# Designing a minibinder for a nitroreductase domain

The target is a nitroreductase domain-containing protein from the PS1 clade.

Target sequence: MTTVSEAILSRRSIRSFLDKPVPPDLISKIITQAARAPSGGNLQPWYVDIVTEDSHKRLLDLIQTKIASNPTGETKHYDFYPSDLPDKYTNRRRATGAGLYEAMGIAYDDKEARWDAMKLNWAFFGAPVGLFFSIDKFMGKNQWCHLGMLMQNISLLAIENGLATCMQEAWAVYSDTMHEFLNLPEERIFYCGMALGYEDKNAPVNKFITKRENITEFVSFID

Starting design: MEKEPFTEEVLLEKIDELMPYFDDGKFDVNDPEVRRLIEEYKERYGFKSPSNFDDILRFIFPL

Predicted complex (target, then binder):
Amino acid sequence: MTTVSEAILSRRSIRSFLDKPVPPDLISKIITQAARAPSGGNLQPWYVDIVTEDSHKRLLDLIQTKIASNPTGETKHYDFYPSDLPDKYTNRRRATGAGLYEAMGIAYDDKEARWDAMKLNWAFFGAPVGLFFSIDKFMGKNQWCHLGMLMQNISLLAIENGLATCMQEAWAVYSDTMHEFLNLPEERIFYCGMALGYEDKNAPVNKFITKRENITEFVSFID
Amino acid sequence: MEKEPFTEEVLLEKIDELMPYFDDGKFDVNDPEVRRLIEEYKERYGFKSPSNFDDILRFIFPL
């Protein structure tokens, strides 16, 4: 039995998966339990679409044609980052990206290999299951936070069940395509994806661990 | 009004044009000359949004 602390401390973004299928009943179990995430007024503002088997193949075939004909992506539905991030945050982002490509053994000036690595996002890093998250456009900041709580519960429950995940903003680069593929209604906004599968523990990229700031950087005890 | 196709090969070519502005692994998408080049690409190829190109660069290169 995995403890909460063990799941939290071991959770990483896994970027290479085995081709081993995930039982549908296991996926349903994880999401059912994850839905215990809190939400204000119990609004439960989240929507999850599961892509596996035939739909997984259809999506990957579709997205490859979209990438080939439009590699810069579609009209943005939301910004990934605020404009003019202070150096504190851009330094963290730069360090994380550099560490990731170092773990893959990809040189800074190898733009072809870096592009190929990015395209793995649109193949779920080899994972057999993709989860996609959306929320109604009229929802506010609190409801987006509650969606994030559901997503984190999924990631922790995946670990408890011997699975791994990677949350993926890159799918939002093709948000119009995702709206159409998932048949999302007009009032919905597509947020992002999550790769779900069994970790390839031999892949060097999966050994990359991001740093966390010391607690004194973000916690104050108020006297 | 017909725009040239923006293929993966063209993407890599435009990244080469931007490489001189990557200073010691530090790339600023807000650099005025980088902005000018990206707007030129948008005009030539008809991008829906130049900020998606910025996001691709951020995914590929640590910024």

All structures and effects on binding described here are computed predictions, not experimental measurements.

## Helix 3 and the C-terminal tail

Q: Is the I60M variant predicted to bind the target worse than the starting design?

A: No, it ranks better and becomes the parent, the design on which further substitutions are made. Ile60, in the binder's third helix, packs against target Arg114 and Trp115 and forms a backbone hydrogen bond to Arg114. Methionine keeps all of this and also touches target Met118, so its longer, flexible chain probably fills this greasy patch better. Elsewhere, binder Pro50 and Asn52 gain contacts, while Arg58 loses one with target Tyr81.

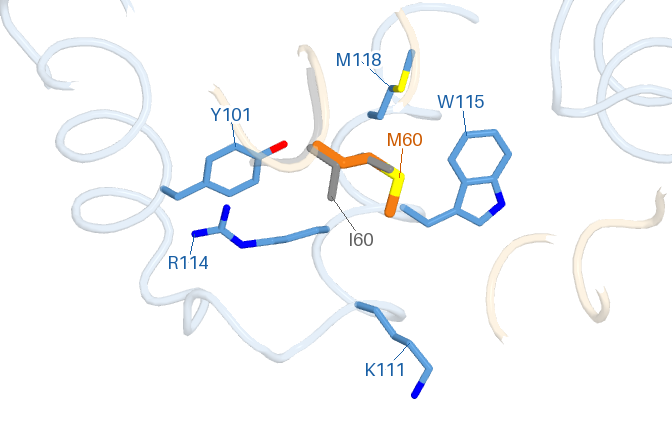
I60M beside target Arg114, Trp115 and Met118, with the old side chain in gray, the new one in orange and target residues in blue. Throughout, dashed lines are the polar contacts of just the one model drawn; the discussion ignores those that don't recur across predictions.

Q: Does L63N strengthen or weaken the modelled complex?

A: It strengthens it, and is carried forward. The binder's last residue hydrogen bonds to target Arg93 through its backbone in both designs, but a polar side chain may suit this end better than leucine. Binder Leu12 now reaches target Trp115, Ser51 bonds to target Lys76, and Asn52 bonds to the backbone of target Thr72, while the recent gains at Pro50 and Asn52 disappear.

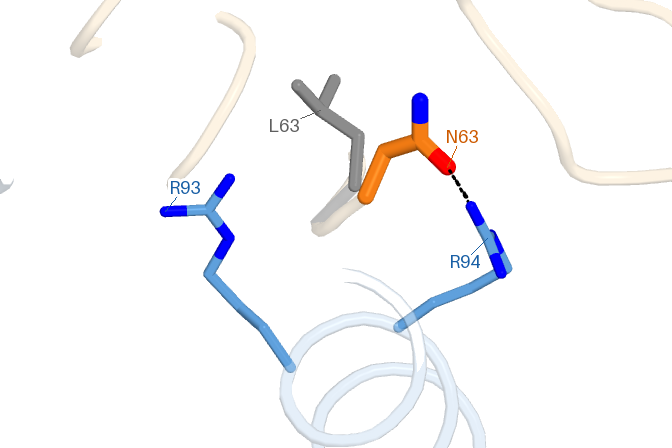
L63N near target Arg93 and Arg94.

## The binder's connecting loops

Q: What is the verdict on F27I: tighter, looser or the same binding?

A: Looser, by prediction, so the parent stays. Phe27, in a binder loop, only grazes target Tyr108, and isoleucine makes no lasting contact. Binder Phe61 also loses its packing on Tyr108, which suggests that the ring at 27 helps organize its neighbors.

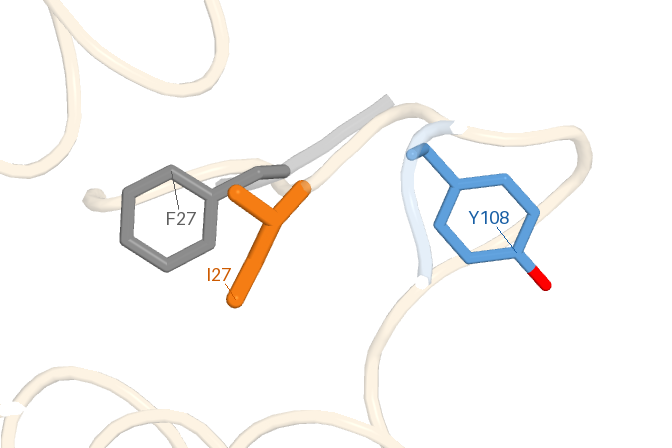
F27I near target Tyr108.

Q: Is predicted binding better after F22D, F47W and N52E together, or not?

A: It is far worse, and all three are dropped. In the parent, the binder's loop residues Phe22 and Phe47 rest on target Tyr108 and Thr72 respectively. Asn52, in helix 3, hydrogen bonds to the target backbone at Thr72 and Glu74. The variant cannot be placed on the target with confidence, so its contacts are unknown and no single substitution can be blamed.

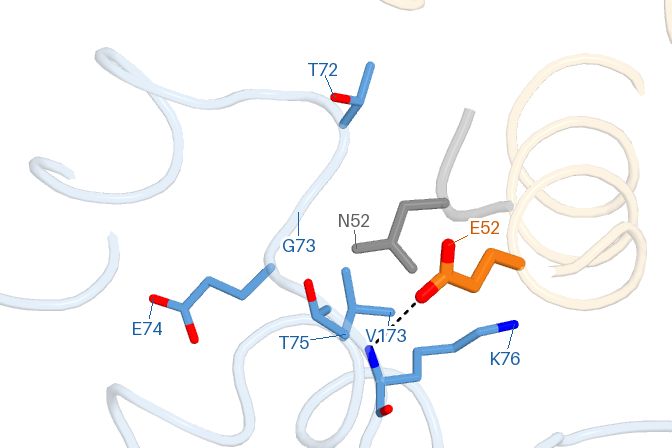
N52E by the target stretch from Thr72 to Lys76.

Q: Does K26F compromise recognition of the target?

A: Yes, the model favors the parent. Lys26, in a binder loop, lies against target Arg94, as does the phenylalanine. Removing a positive charge beside an arginine might seem helpful, but binder Arg58 loses touch with target Tyr81 and Arg93, and Ser51 loses its bond to target Lys76. The cost may be indirect.

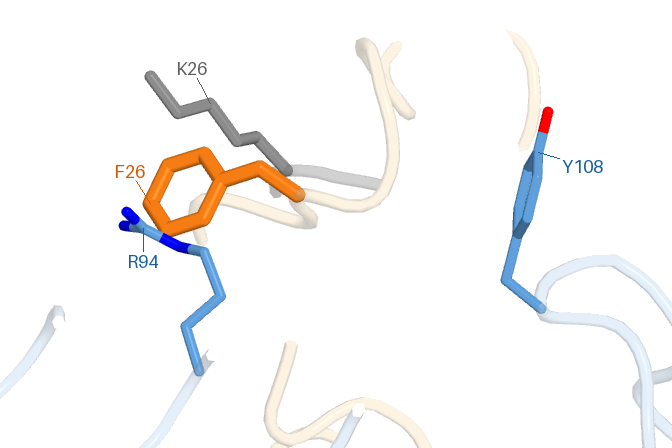
K26F near target Arg94 and Tyr108.

## Helix 1 and the loops

Q: Is the E8Y variant expected to bind worse than the parent?

A: Yes, and it is set aside. Glu8, in the binder's first helix, forms a salt bridge with target Lys119, hydrogen bonds to Trp115 and packs against Ile67, Ala68, Pro71 and Trp115. Tyrosine keeps only the packing on Trp115, and binder Leu11, Leu12 and Ser51 lose contacts too. A neutral ring apparently cannot replace a carboxylate with two polar partners.

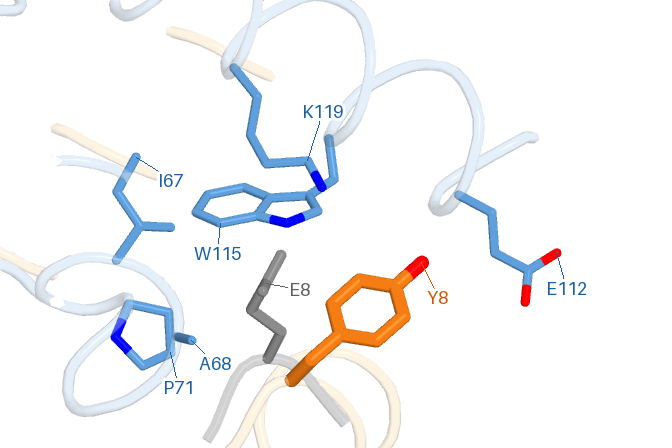
E8Y among target Ala68, Pro71, Trp115 and Lys119.

Q: Do F22M, F47E and N63Q together strengthen or weaken the complex?

A: They are predicted to weaken it, and none is kept. Binder Met22 still meets target Tyr108, and Gln63 retains the backbone bond to target Arg93. Glu47, however, gives up phenylalanine's contact with target Thr72, as does binder Asn52 with its packing there, and the Ser51 bond goes too. Poorer cover for Thr72 is a plausible cause, though the three effects cannot be separated.

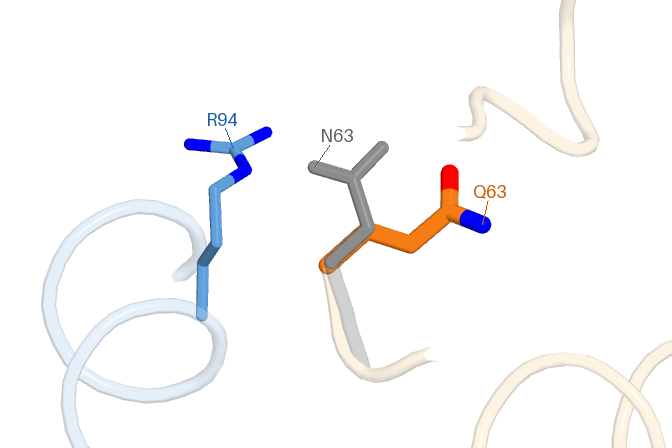
N63Q near target Arg94.

Q: Is binding with K26E tighter, looser or the same?

A: Looser in the model, so Lys26 remains. Glutamate might be expected to pair with target Arg94, yet it only brushes that residue and Tyr108. As with K26F, binder Arg58 lets go of target Tyr81 and Arg93. Lysine may help hold this region in shape, which would matter more than charge matching.

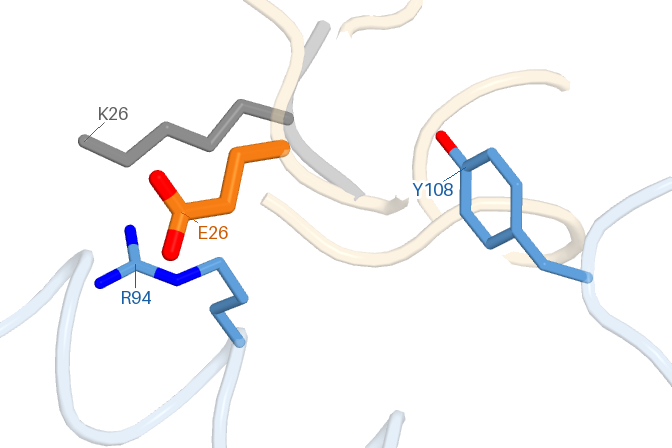
K26E near target Arg94 and Tyr108.

## Around target Pro71 and Thr72

Q: Is binding better after F6L, L11F and K48P, or not?

A: Better, the prediction says, and this variant becomes the parent. In the binder's opening loop, Leu6 keeps phenylalanine's contacts with target Pro71 and Thr72. In helix 1, Phe11 adds Thr72 to leucine's contacts with target Pro71 and Trp115. Where the binder's Lys48 hardly reached target Thr75, Pro48 sits against Glu74 and Thr75 and may stiffen its own loop.

Binder Ile56 also gains target Val173, while Glu8 loses its packing on target Trp115. A closer fit around the target loop is a likely explanation, but the credit belongs to the group.

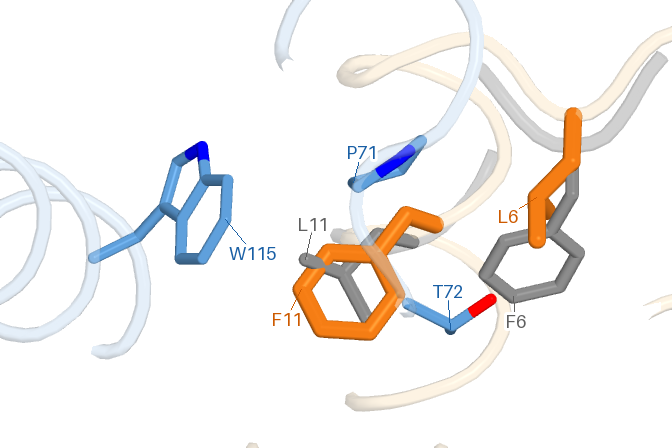
F6L and L11F beside target Pro71, Thr72 and Trp115.

Q: Does G46I compromise recognition of the target?

A: Yes, severely in the model, and it is discarded. Neither residue at this binder loop position has a lasting target contact. Yet binder Pro48 shifts its contacts toward target Asn70 and Gly73, Phe47 leaves target Thr72, and Leu6 leaves target Pro71. Glycine probably permits a turn that branched isoleucine cannot adopt.

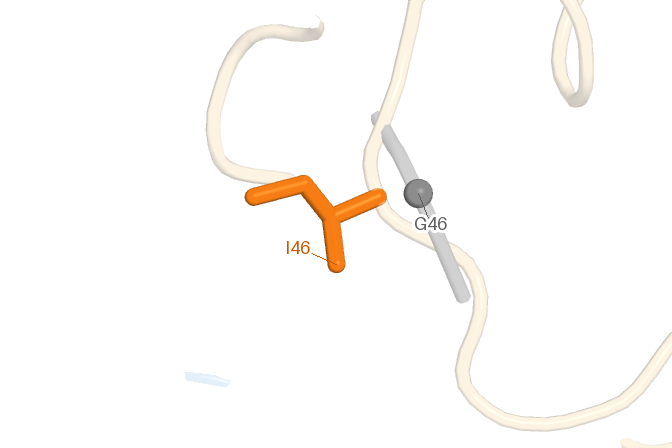
G46I, with no target residue near enough to be drawn.

## Helix 1 at target Asp109

Q: Is the M19H variant worse at binding than the parent?

A: Yes, it is predicted to be worse and is not kept. Both side chains at this position in the binder's first helix pack against target Asp109, and binder Leu12 even gains a contact with target Glu112. The contacts do not explain the decline.

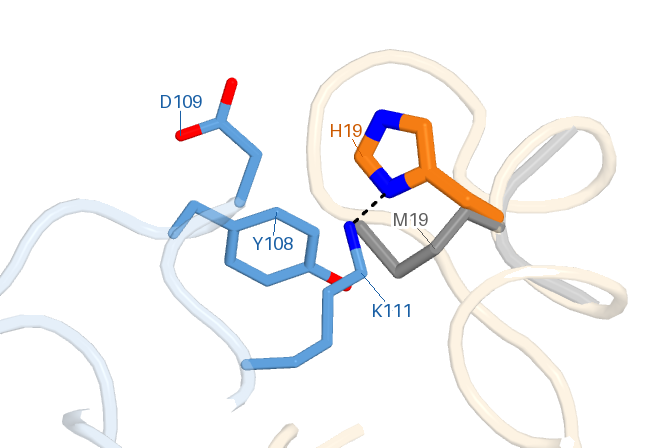
M19H near target Tyr108, Asp109 and Lys111.

## Helix 3 and the loop before it

Q: Does N52F strengthen or weaken the complex?

A: It greatly weakens the computed complex, so the parent stands. Binder Asn52 now hydrogen bonds to the target backbone at Thr72, Gly73 and Glu74. Phenylalanine packs along the same stretch and against Lys76, but cannot make those bonds, probably leaving backbone groups without partners. Binder Asn63 also loses its bond to target Arg93.

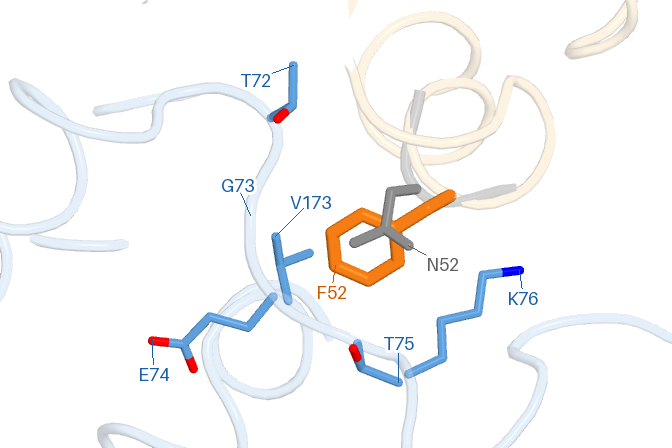
N52F against target Thr72, Gly73, Glu74 and Lys76.

Q: Does F59M make binding tighter, looser or no different?

A: Looser, by prediction, and Phe59 stays. This ring in the binder's third helix nestles among target Phe80, Met118 and Ala170. Methionine preserves the backbone bond to target Tyr101 but packs only on Met118. It seems too slender to fill the pocket.

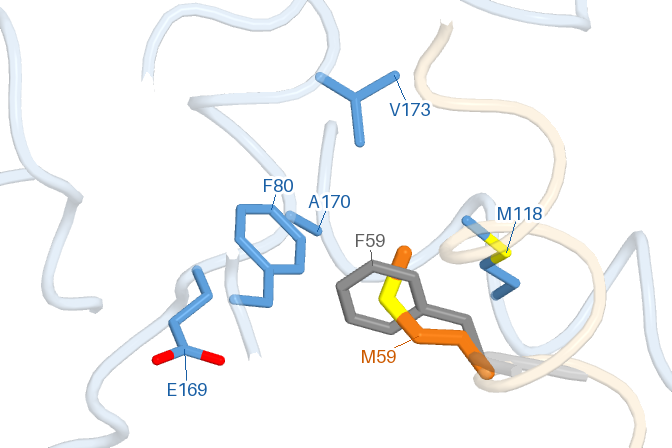
F59M among target Phe80, Met118 and Ala170.

Q: Is predicted binding better after P48Y, or not?

A: It is much worse, and the substitution is dropped. Tyrosine touches target Glu74 and Thr75 just as proline does, so the contacts offer no explanation. The binder loop may miss proline's rigidity, or accommodate the bulky ring poorly.

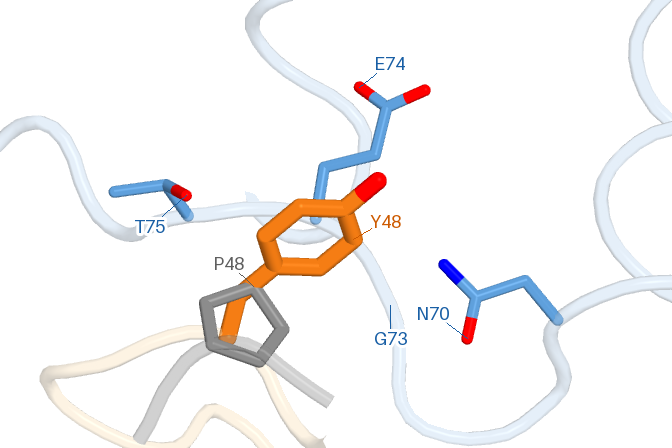
P48Y beside target Glu74 and Thr75.

Q: Does N52Y compromise recognition of the target?

A: Yes, modelled recognition suffers badly, and Asn52 is retained. Tyrosine lies against target Thr75 and Lys76, and its hydroxyl restores none of asparagine's bonds to the target backbone. Together with N52F, this suggests that the site needs a compact hydrogen-bonding group.

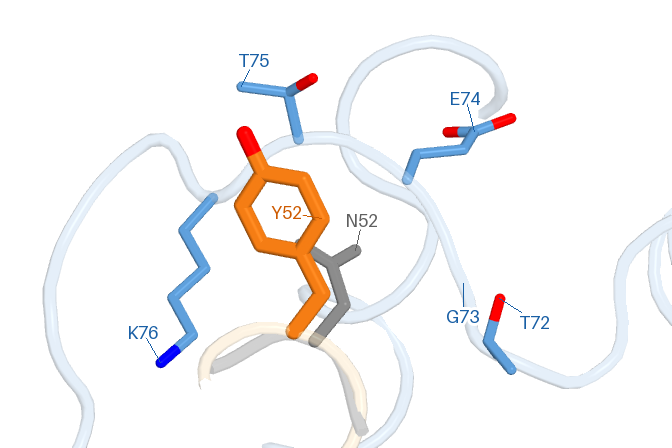
N52Y by the target stretch from Thr72 to Lys76.

Q: Is the F47M variant expected to bind worse than the parent?

A: Yes, so it is not adopted. Methionine in this binder loop still touches target Thr72, and the contacts alone do not account for the result. Phenylalanine's flat, rigid ring may give firmer support.

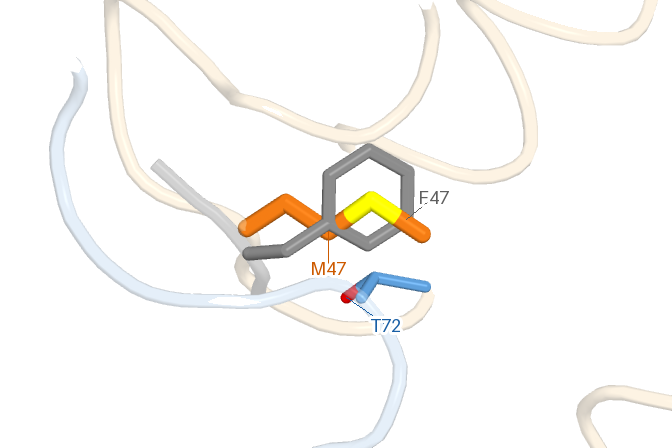
F47M beside target Thr72.

## The loops and the pocket at target Phe80

Q: Do K26F, G46I and F59V together strengthen or weaken the complex?

A: They weaken it greatly in the prediction, and all are discarded. Binder Phe26 still meets target Arg94, and Ile46 has no lasting contact. Val59 keeps target Met118 and the backbone bond to Tyr101, but falls short of Phe80 and Ala170. Binder Pro48, Ile56 and Arg58 lose contacts, while Glu8 gains one. Since K26F and G46I each hurt alone, valine's share is uncertain.

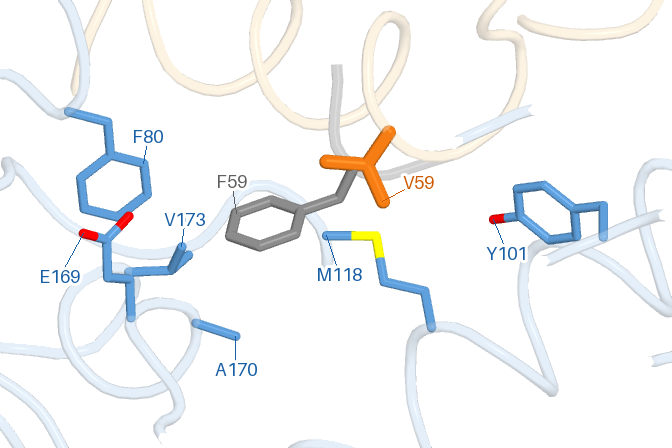
F59V near target Phe80, Tyr101, Met118 and Ala170.

Q: What is the verdict on K26F, F27I and F59V: tighter, looser or the same?

A: Looser in the model, leaving the parent unchanged. Binder Phe26 stays on target Arg94, Ile27 loses the faint touch on target Tyr108, and Val59 again misses target Phe80 and Ala170. Binder Ile56 and Arg58 also lose contacts. The decline is smaller than in the previous variant, which fits G46I being more disruptive than F27I.

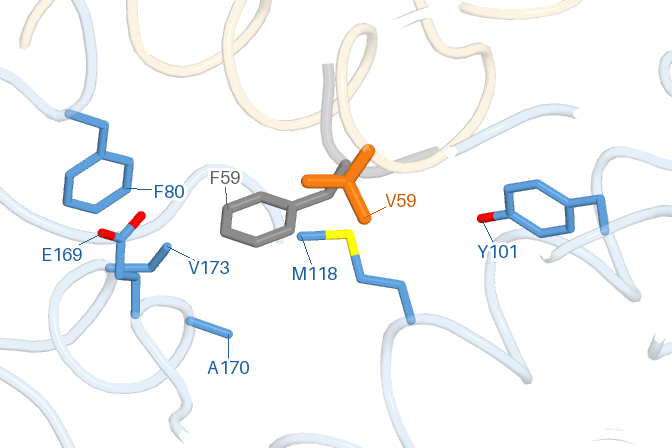
F59V among target Phe80, Met118, Ala170 and Val173.

## What the target wants from a binder

The best design carries F6L, L11F, K48P, I60M and L63N. It is predicted to bind far better than the starting design, with a confidently modelled interface.

Final design: MEKEPLTEEVFLEKIDELMPYFDDGKFDVNDPEVRRLIEEYKERYGFPSPSNFDDILRFMFPN

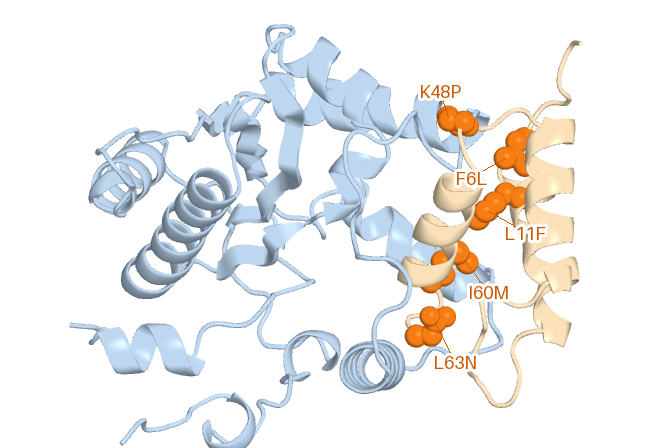
The final complex, with the target in pale blue, the binder in pale orange and side chains that differ from the start as orange spheres.

The predictions favor well-fitted hydrophobic side chains in the binder's third helix: phenylalanine at 59 for target Phe80, Met118 and Ala170, and methionine at 60 for target Arg114, Trp115 and Met118. Around target Pro71 and Thr72, they favor Phe47 and the combination of Leu6, Phe11 and Pro48.

The favored polar residues are Asn52, which bonds to the target backbone from Thr72 to Glu74, and Glu8, which pairs with target Lys119 and Trp115. Asparagine is also preferred to leucine at 63. Salt bridges from binder Asp16 to target Lys111 and from Asp55 to target Lys76 are present in both the starting and final designs, though neither is tested by substitution.

The predictions argue against aromatic rings at binder positions 8 and 52, tyrosine at 48, isoleucine at 46 and smaller side chains at 59. They also favor keeping Met19, Lys26 and Phe27. Even a residue with little or no target contact, such as Gly46, appears to matter when it positions those that do make contact.